# Substitutions in a minibinder for the molybdopterin synthase sulfur carrier subunit

Target, a bacterial molybdopterin synthase sulfur carrier subunit: MKIKVKGYFTLRKAMDNKAVLEIEMKNASLGDVLKDLSNRFGEGFSDLIFDPKTKEVKNHILILVNGRHYIFLPKRLATELKEGDEVALFPQIAGG

Starting binder, 64 residues: NNPNEEPEERDEQAMVQELIRIMKALIAQLRREARKASGRRFKREARRNLRTAISILRSLQRMQ

A model of the two together, with the target as the first chain:
């Protein structure tokens, strides 16, 4: 199955400035996609998304699946993705 | 070679416009969920994400 991933701001830079990344995965949750991206792009990517101590998604990170914020999906990161799903990632925007 | 910067500005402006639409839709979604939520934790989470989405929207609007 093919998933489209779009990273914005600092996440775009961490993803080699690709506007849209297509990944092919057999069976994948949203969390599996984030792990795959971490393996591809390394700590420069994963440190923007995950707390390095707790391994949880950092506060104020926005992750949209087809425009819907993952916190409103019943399974959150365990949400199973399907062919053609689009994942949009927005980094934390601090006040300074 | 610099034939016209307008196409590049239009592409960037088109992307900014699309992101503005996405953030406005997300803000509406977050406001609805914050009103609906009965639990204090869910309300706090929705409001935190709402502040983040509003901050992104403001940054995008300054780019127009």
């Amino acid at each position: 199955m093919k998933i489209k991933v779009k990273g914005y701001f600092t996440l775009r830079k961490a993803m080699d400035n690709k506007a849209v990344l297509e990944i092919e995965m057999k069976n994948a949750s949203l969390g599996d996609v984030l792990k795959d991206l971490s393996n591809r792009f390394g700590e420069g990517f994963s440190d923007l998304i995950f707390d390095p101590k707790t391994k949880e998604v950092k506060n104020h990170i926005l992750i949209l699946v087809n425009g819907r914020h993952y916190i409103f999906l019943p399974k959150r990161l365990a949400t199973e993705l399907k062919e053609g799903d689009e994942v949009a990632l927005f980094p934390q925007i601090a006040g300074g | 070679n610099n034939p016209n910067e307008e196409p590049e500005e239009r592409d960037e402006q088109a992307m900014v416009q699309e992101l503005i639409r996405i953030m406005k839709a997300l803000i509406a979604q977050l406001r609805r969920e914050a009103r609906k939520a009965s639990g204090r934790r869910f309300k706090r989470e929705a409001r935190r994400n709402l502040r983040t989405a509003i901050s992104i929207l403001r940054s995008l609007q300054r780019m127009q």

The site centres on a hydrophobic patch formed by target Tyr8, Leu62, Leu64 and Phe90, all in strands. Target loops add Phe9, His60, His69 and Ile93, and a helix presents Ile71 and Phe72. The binder lays two helices across this surface.

Structures and outcomes alike are predictions, as none of these binders has been made or assayed. Each mutant is built on, and compared with, the best design so far, called the template.

## Glu6Ser

Binder Glu6 lies in the N-terminal loop, with no lasting hold on the target. The mutant ranks about level with the template, and serine is not kept. Ser6 makes no steady contact either. Elsewhere, binder Gln29 gains a hydrogen bond to the target Gly67 backbone and binder Glu33 a salt bridge to target Arg68, without evident benefit.

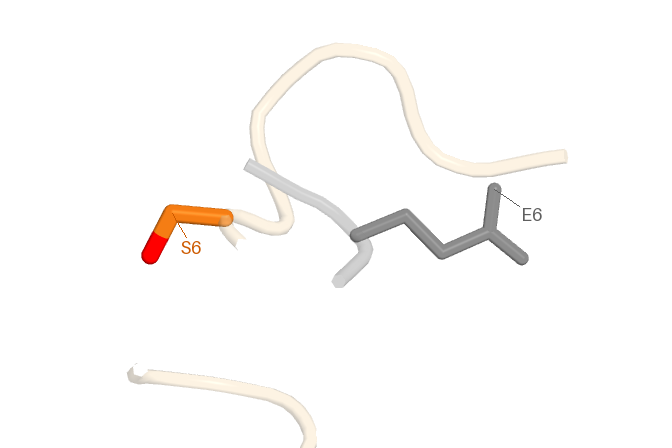
Glu6Ser, with the old binder laid onto the new pose, the old side chain gray and the new one orange; target residues, blue in other close-ups, are too distant to appear. In every panel, a dashed line is a polar contact in that particular model; a bond that most other predictions lack is treated as absent in the text.

## Met23Trp

Met23, in binder helix 1, rests on target Phe90. The tryptophan mutant scores far below the template and is dropped. It has no reliably predicted placement on the target, which suggests that a rigid indole cannot fit where flexible methionine meets the central strands.

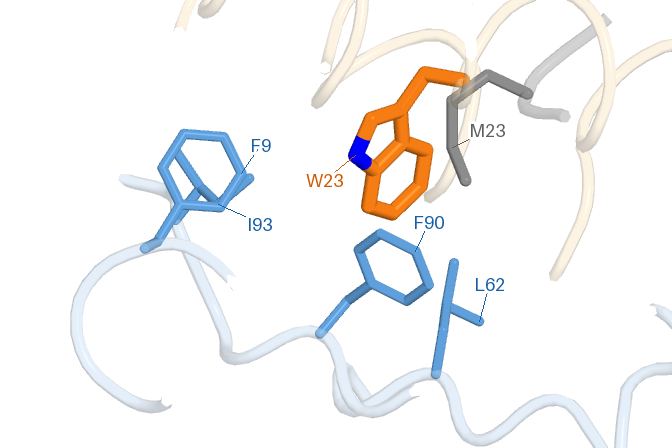
Met23Trp with target Phe9, Leu62, Phe90 and Ile93.

## Met63Leu

Near the end of binder helix 2, Met63 has no persistent target partner. Leucine leaves the ranking essentially unchanged, so the template stands. Leu63 also stays out of steady contact, which probably explains why the exchange matters so little.

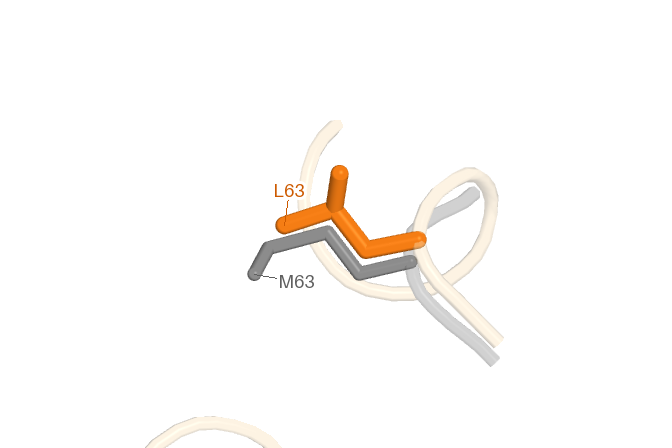
Met63Leu, with no target residue near enough to draw.

## Gln29Ile

Gln29 of binder helix 1 lies against target Phe72. With isoleucine, the design underperforms by a wide margin in silico and is set aside. No dependable docking emerges. The position may need a polar amide, or a side chain that does not branch so close to the helix backbone.

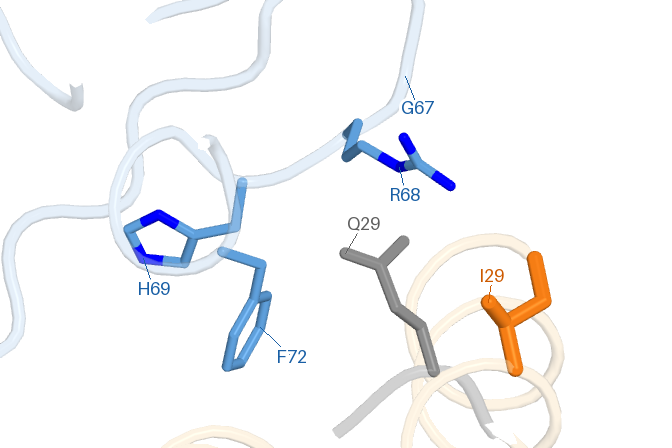
Gln29Ile beside target Gly67, Arg68, His69 and Phe72.

## Leu19Ala

In binder helix 1, Leu19 contacts target Tyr8 and Phe90. The alanine mutant ranks far higher and becomes the template.

Ala19 now meets target Phe9, as does binder Met15. Binder Glu18 gains a hydrogen bond to target Tyr8, and binder Ile22 settles against the same ring. On helix 2, Arg48 leaves target Asn59 and His60, and binder Asn49 leaves target Leu62. Leucine plausibly acts as a wedge, whereas a methyl group lets the neighbouring turns of helix 1 seat against the target's aromatic residues.

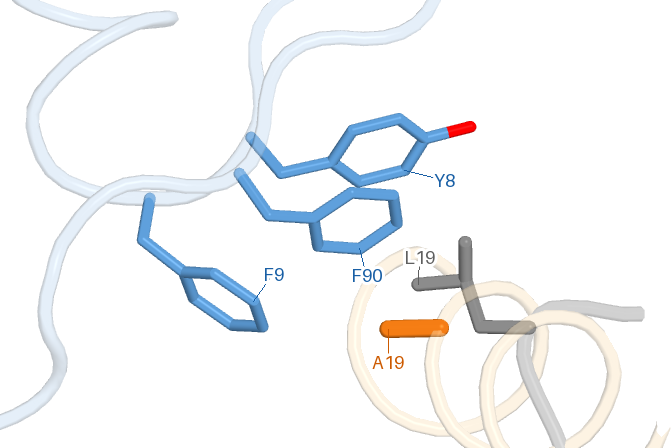
Leu19Ala with target Tyr8, Phe9 and Phe90.

## Glu33Leu

Glu33 in binder helix 1 forms a salt bridge with target Arg68 and touches Phe72. This mutant scores below the template, and glutamate stays. Leu33 preserves the Phe72 contact but cannot pair with arginine, a likely cause of the decline.

Contacts also shift farther along the helix. Binder Glu12 pairs with target Arg12, while binder Glu18 loses its hydrogen bond to target Tyr8. Binder Met15 and Ala19 both leave target Phe9, for the target's own Ala19 and Phe90 respectively.

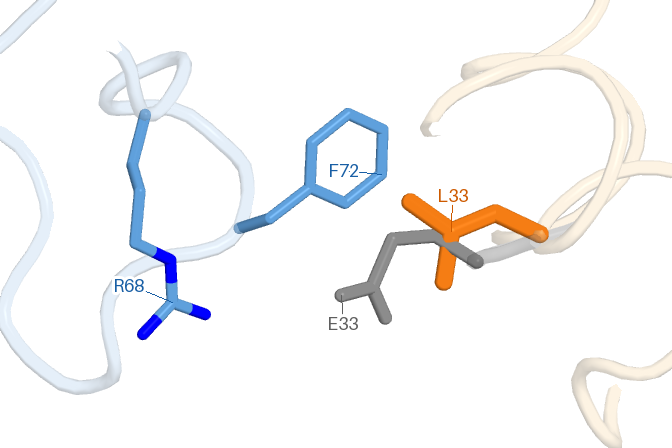
Glu33Leu next to target Arg68 and Phe72.

## Glu18Tyr

Binder Glu18, on helix 1, makes a salt bridge with target Lys6 and both hydrogen-bonds to and leans on target Tyr8. Tyrosine sends the design far down the ranking and is not retained. The mutant's docking is uncertain, but a neutral ring cannot replace the charge pairing and may also be too bulky.

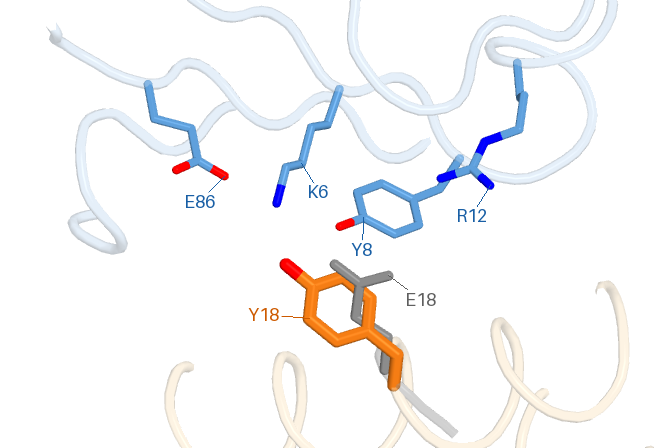
Glu18Tyr laid onto the template's pose, with target Lys6, Tyr8, Arg12 and Glu86.

## Leu26Glu

Leu26 of binder helix 1 sits against target Leu64 and His69. In silico the glutamate mutant underperforms badly, leaving the template in place. The prediction settles on no trustworthy complex. Burying a carboxylate against target Leu64 would probably strip away its water without supplying a compensating charge.

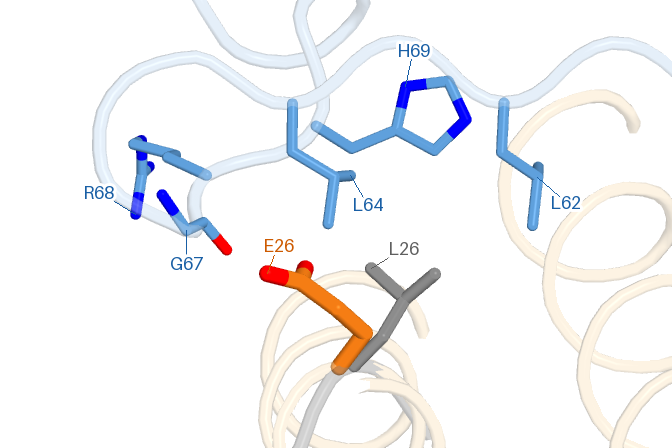
Leu26Glu overlaid on the template's pose, with target Leu62, Leu64, Gly67, Arg68 and His69.

## Glu18Trp

Tryptophan replaces binder Glu18, the partner of target Lys6 and Tyr8. The result ranks far lower than the template and is discarded. As with tyrosine, the binder cannot be placed with confidence. Both substitutions remove charge and add bulk, so the two possible causes cannot be separated.

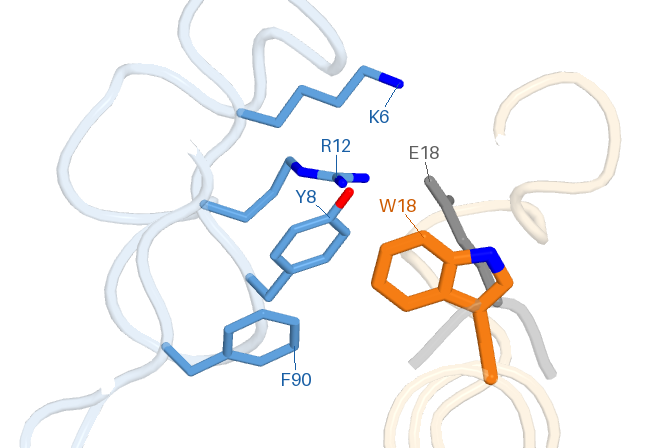
Glu18Trp with target Lys6, Tyr8, Arg12 and Phe90.

## Leu30Trp

Binder Leu30 touches target Phe72 from helix 1. Tryptophan here scores far below leucine, which is kept. Trp30 reaches target His69 as well as Phe72, but binder Leu26 loses His69, and binder Gln29 loses its hydrogen bond to the target Gly67 backbone. The larger ring seems to make its contact by displacing well-fitted neighbours.

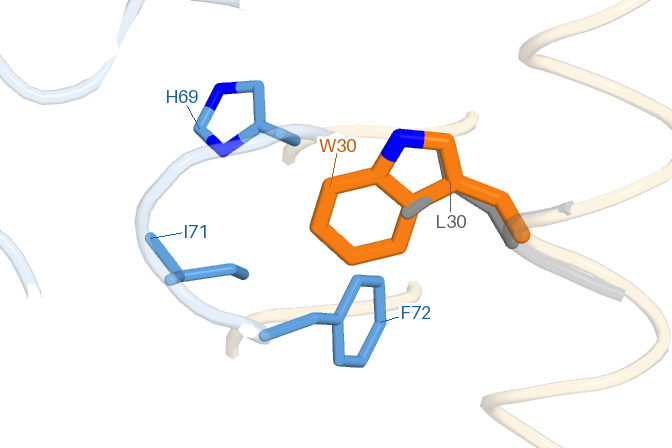
Leu30Trp near target His69, Ile71 and Phe72.

## Gln29Ile on the Leu19Ala template

In this template, binder Gln29 hydrogen-bonds to the backbone of target Gly67 and His69 and lies along Arg68. Isoleucine again ranks far lower and is not carried forward. Ile29 only grazes target Gly67 and Arg68, and binder Leu26 loses target His69, although binder Met63 picks up target Phe9. A hydrocarbon side chain cannot hydrogen-bond to this loop, which supports a need for the amide.

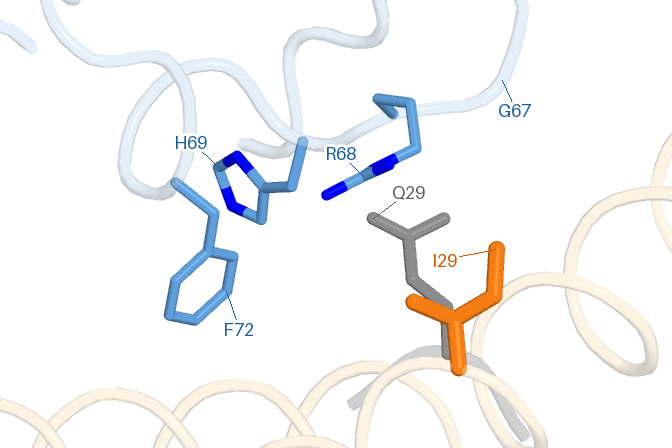
Gln29Ile with target Gly67, Arg68, His69 and Phe72.

## Thr52His

Thr52, in binder helix 2, contacts target His60 and Leu62. The mutant scores about the same, and the template is unchanged. His52 keeps only His60. Binder Val16 and Met63 reach target Phe9, while binder Leu26 loses target His69 and binder Gln29 its hydrogen bond to target Gly67. These gains and losses may roughly cancel.

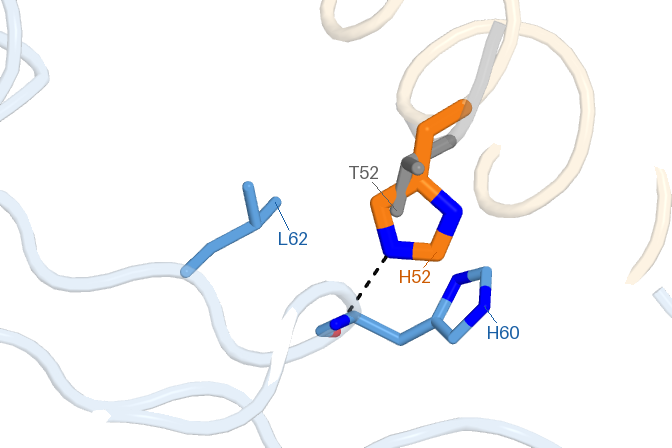
Thr52His beside target His60 and Leu62.

## Leu60Ala

Late in binder helix 2, Leu60 rests against target Phe9. Alanine outperforms it by a large margin in silico, making Leu19Ala+Leu60Ala the template. Ala60 itself hardly reaches Phe9, but binder Ile56 gains target Phe90, binder Ser59 gains target Ile93, and binder Met63 gains target Phe9. As at position 19, trimming a leucine appears to let the surrounding helix fit more closely.

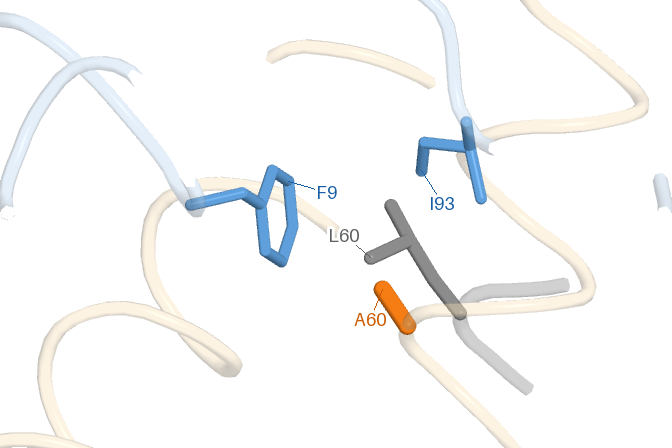
Leu60Ala with target Phe9 and Ile93.

## Glu12Phe

Binder Glu12, early in helix 1, has no stable contact with the target. The ranking barely moves with phenylalanine, and the substitution is not adopted. Phe12 finds no steady partner, so its hydrophobic surface presumably adds nothing to the interface.

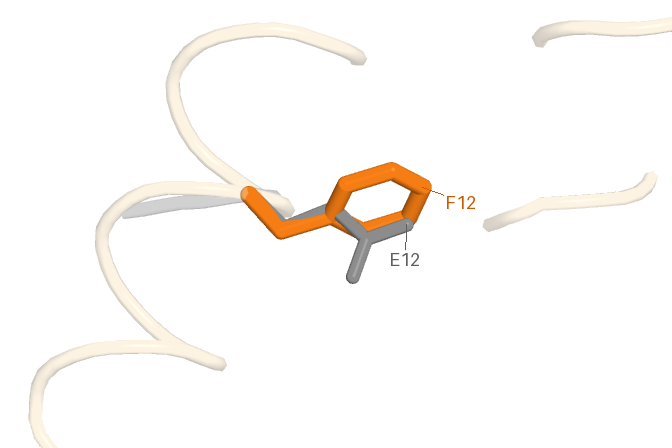
Glu12Phe, with no target residue within drawing range.

## Glu5Leu

Glu5 belongs to the binder's N-terminal loop and does not consistently touch the target. Mutant and template rank about equally, so glutamate remains. Leu5 is just as unengaged, which fits the view that this loop lies outside the interface.

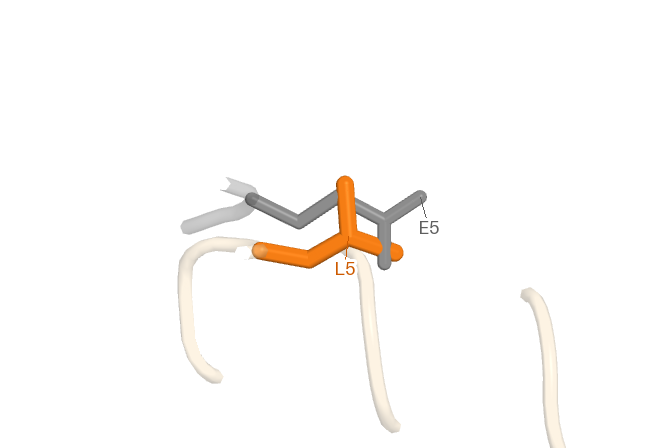
Glu5Leu, with no target residue close enough to show.

## Glu18Phe

In the current template, binder Glu18 still pairs with target Lys6 and hydrogen-bonds to Tyr8 while lying against it. The phenylalanine mutant scores far below the template and is dropped. Phe18 touches Tyr8 but makes neither polar interaction. Binder Arg48 regains target Asn59, and binder Ile56 loses target Phe90. All three aromatic replacements fare poorly, suggesting that ring packing cannot stand in for the carboxylate.

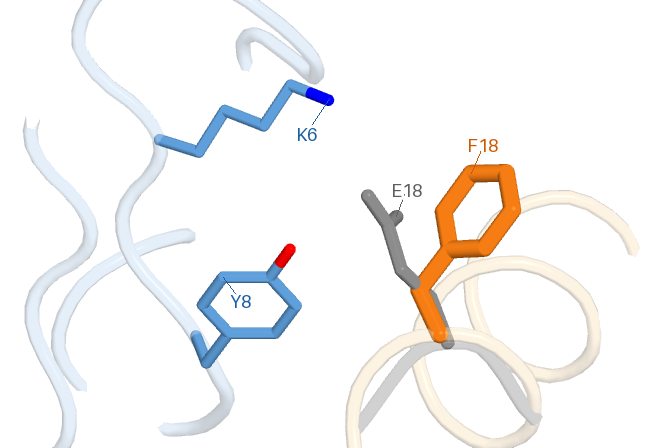
Glu18Phe next to target Lys6 and Tyr8.

## Met15Trp

From binder helix 1, Met15 contacts target Tyr8, Phe9 and Arg12. Tryptophan ranks lower, and methionine is retained. Trp15 holds Phe9 and Arg12 but loses Tyr8, which binder Ala19 now touches. A flexible chain probably follows this uneven surface better than a flat indole does.

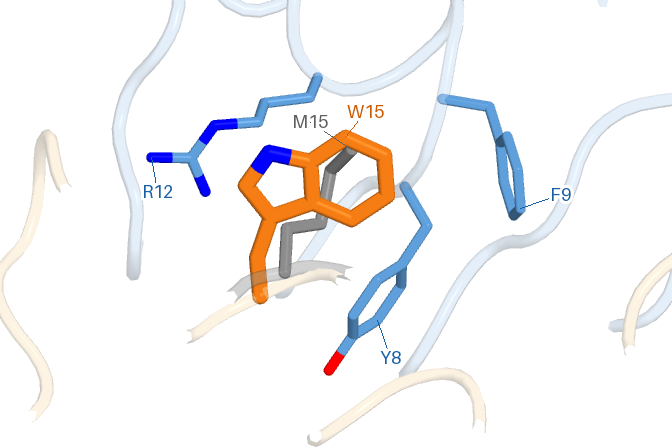
Met15Trp with target Tyr8, Phe9 and Arg12.

## Phe42Met

Phe42 in binder helix 2 meets target Phe72. With methionine the design scores on a par with the template, which stays. Met42 maintains the contact, though binder Glu45 no longer touches target Ile71. The position apparently does not require an aromatic ring.

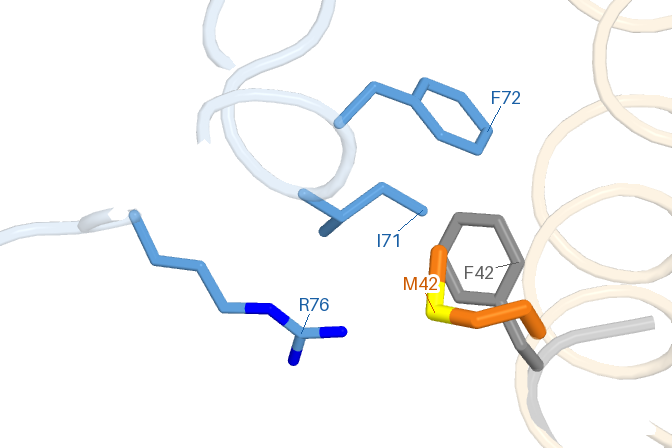
Phe42Met near target Ile71, Phe72 and Arg76.

## Ala46Ile

Binder Ala46, a turn farther along helix 2, also contacts target Phe72. The isoleucine mutant scores above the template and is carried forward. Ile46 has the same partner, so the pattern of contacts does not explain the gain. The larger side chain may simply fill the space beside the ring more completely.

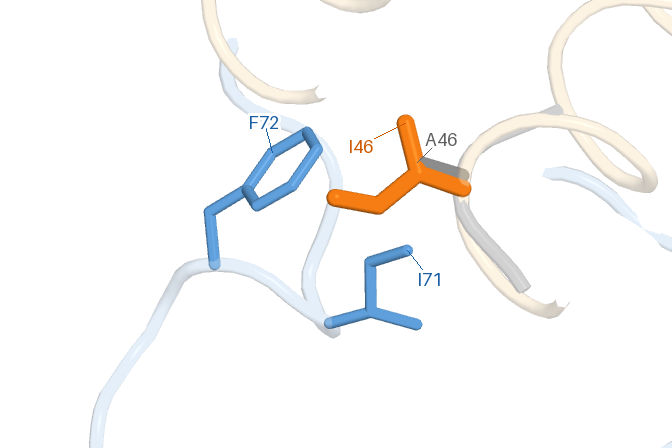
Ala46Ile beside target Ile71 and Phe72.

## Leu19Ala+Ala46Ile+Leu60Ala

The best design of the series carries these three substitutions. It ranks far higher than the starting binder, and its interface is predicted with confidence.

Final sequence: NNPNEEPEERDEQAMVQEAIRIMKALIAQLRREARKASGRRFKREIRRNLRTAISILRSAQRMQ

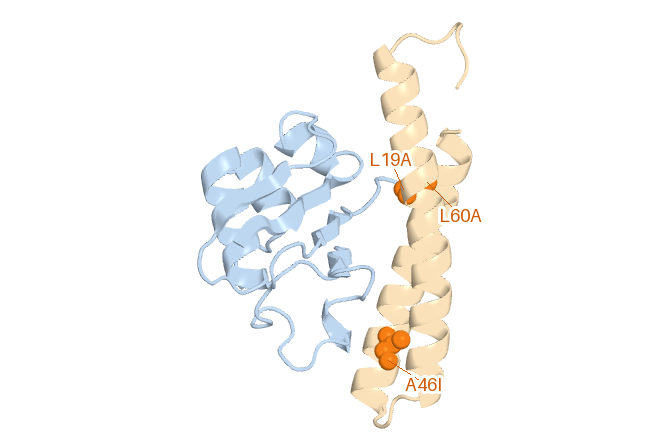
The whole final complex, with the target pale blue, the binder pale orange and the side chains of Leu19Ala+Ala46Ile+Leu60Ala as orange spheres.

## What this target wants from a binder

The predictions favor a hydrophobic core of moderately sized side chains. Binder Ile22, Met23, Leu26 and Ile56 cover the target's strand patch of Tyr8, Leu62, Leu64 and Phe90. Binder Leu30, Phe42 and Ile46 surround target Phe72, with isoleucine preferred to alanine at 46 and methionine tolerated at 42. Near target Phe9, alanine is strongly favored over leucine at binder positions 19 and 60, probably because it lets neighbours such as Met15 and Met63 reach the surface.

Around this core, predicted binding benefits from matched polar groups. Binder Glu18 supplies a carboxylate for target Lys6 and Tyr8, binder Gln29 an amide for the backbone of target Gly67 and His69, and binder Glu33 a carboxylate for target Arg68. Binder Glu45 and Asn49 also engage target Arg76 and His69 respectively, though no mutant probes them.

The predictions disfavor aromatic residues at binder position 18, tryptophan at 15, 23 or 30, a negative charge at 26, and aliphatic replacements for the polar side chains at 29 and 33. The substitutions tried away from the interface, at binder positions 5, 6 and 12, make little computed difference.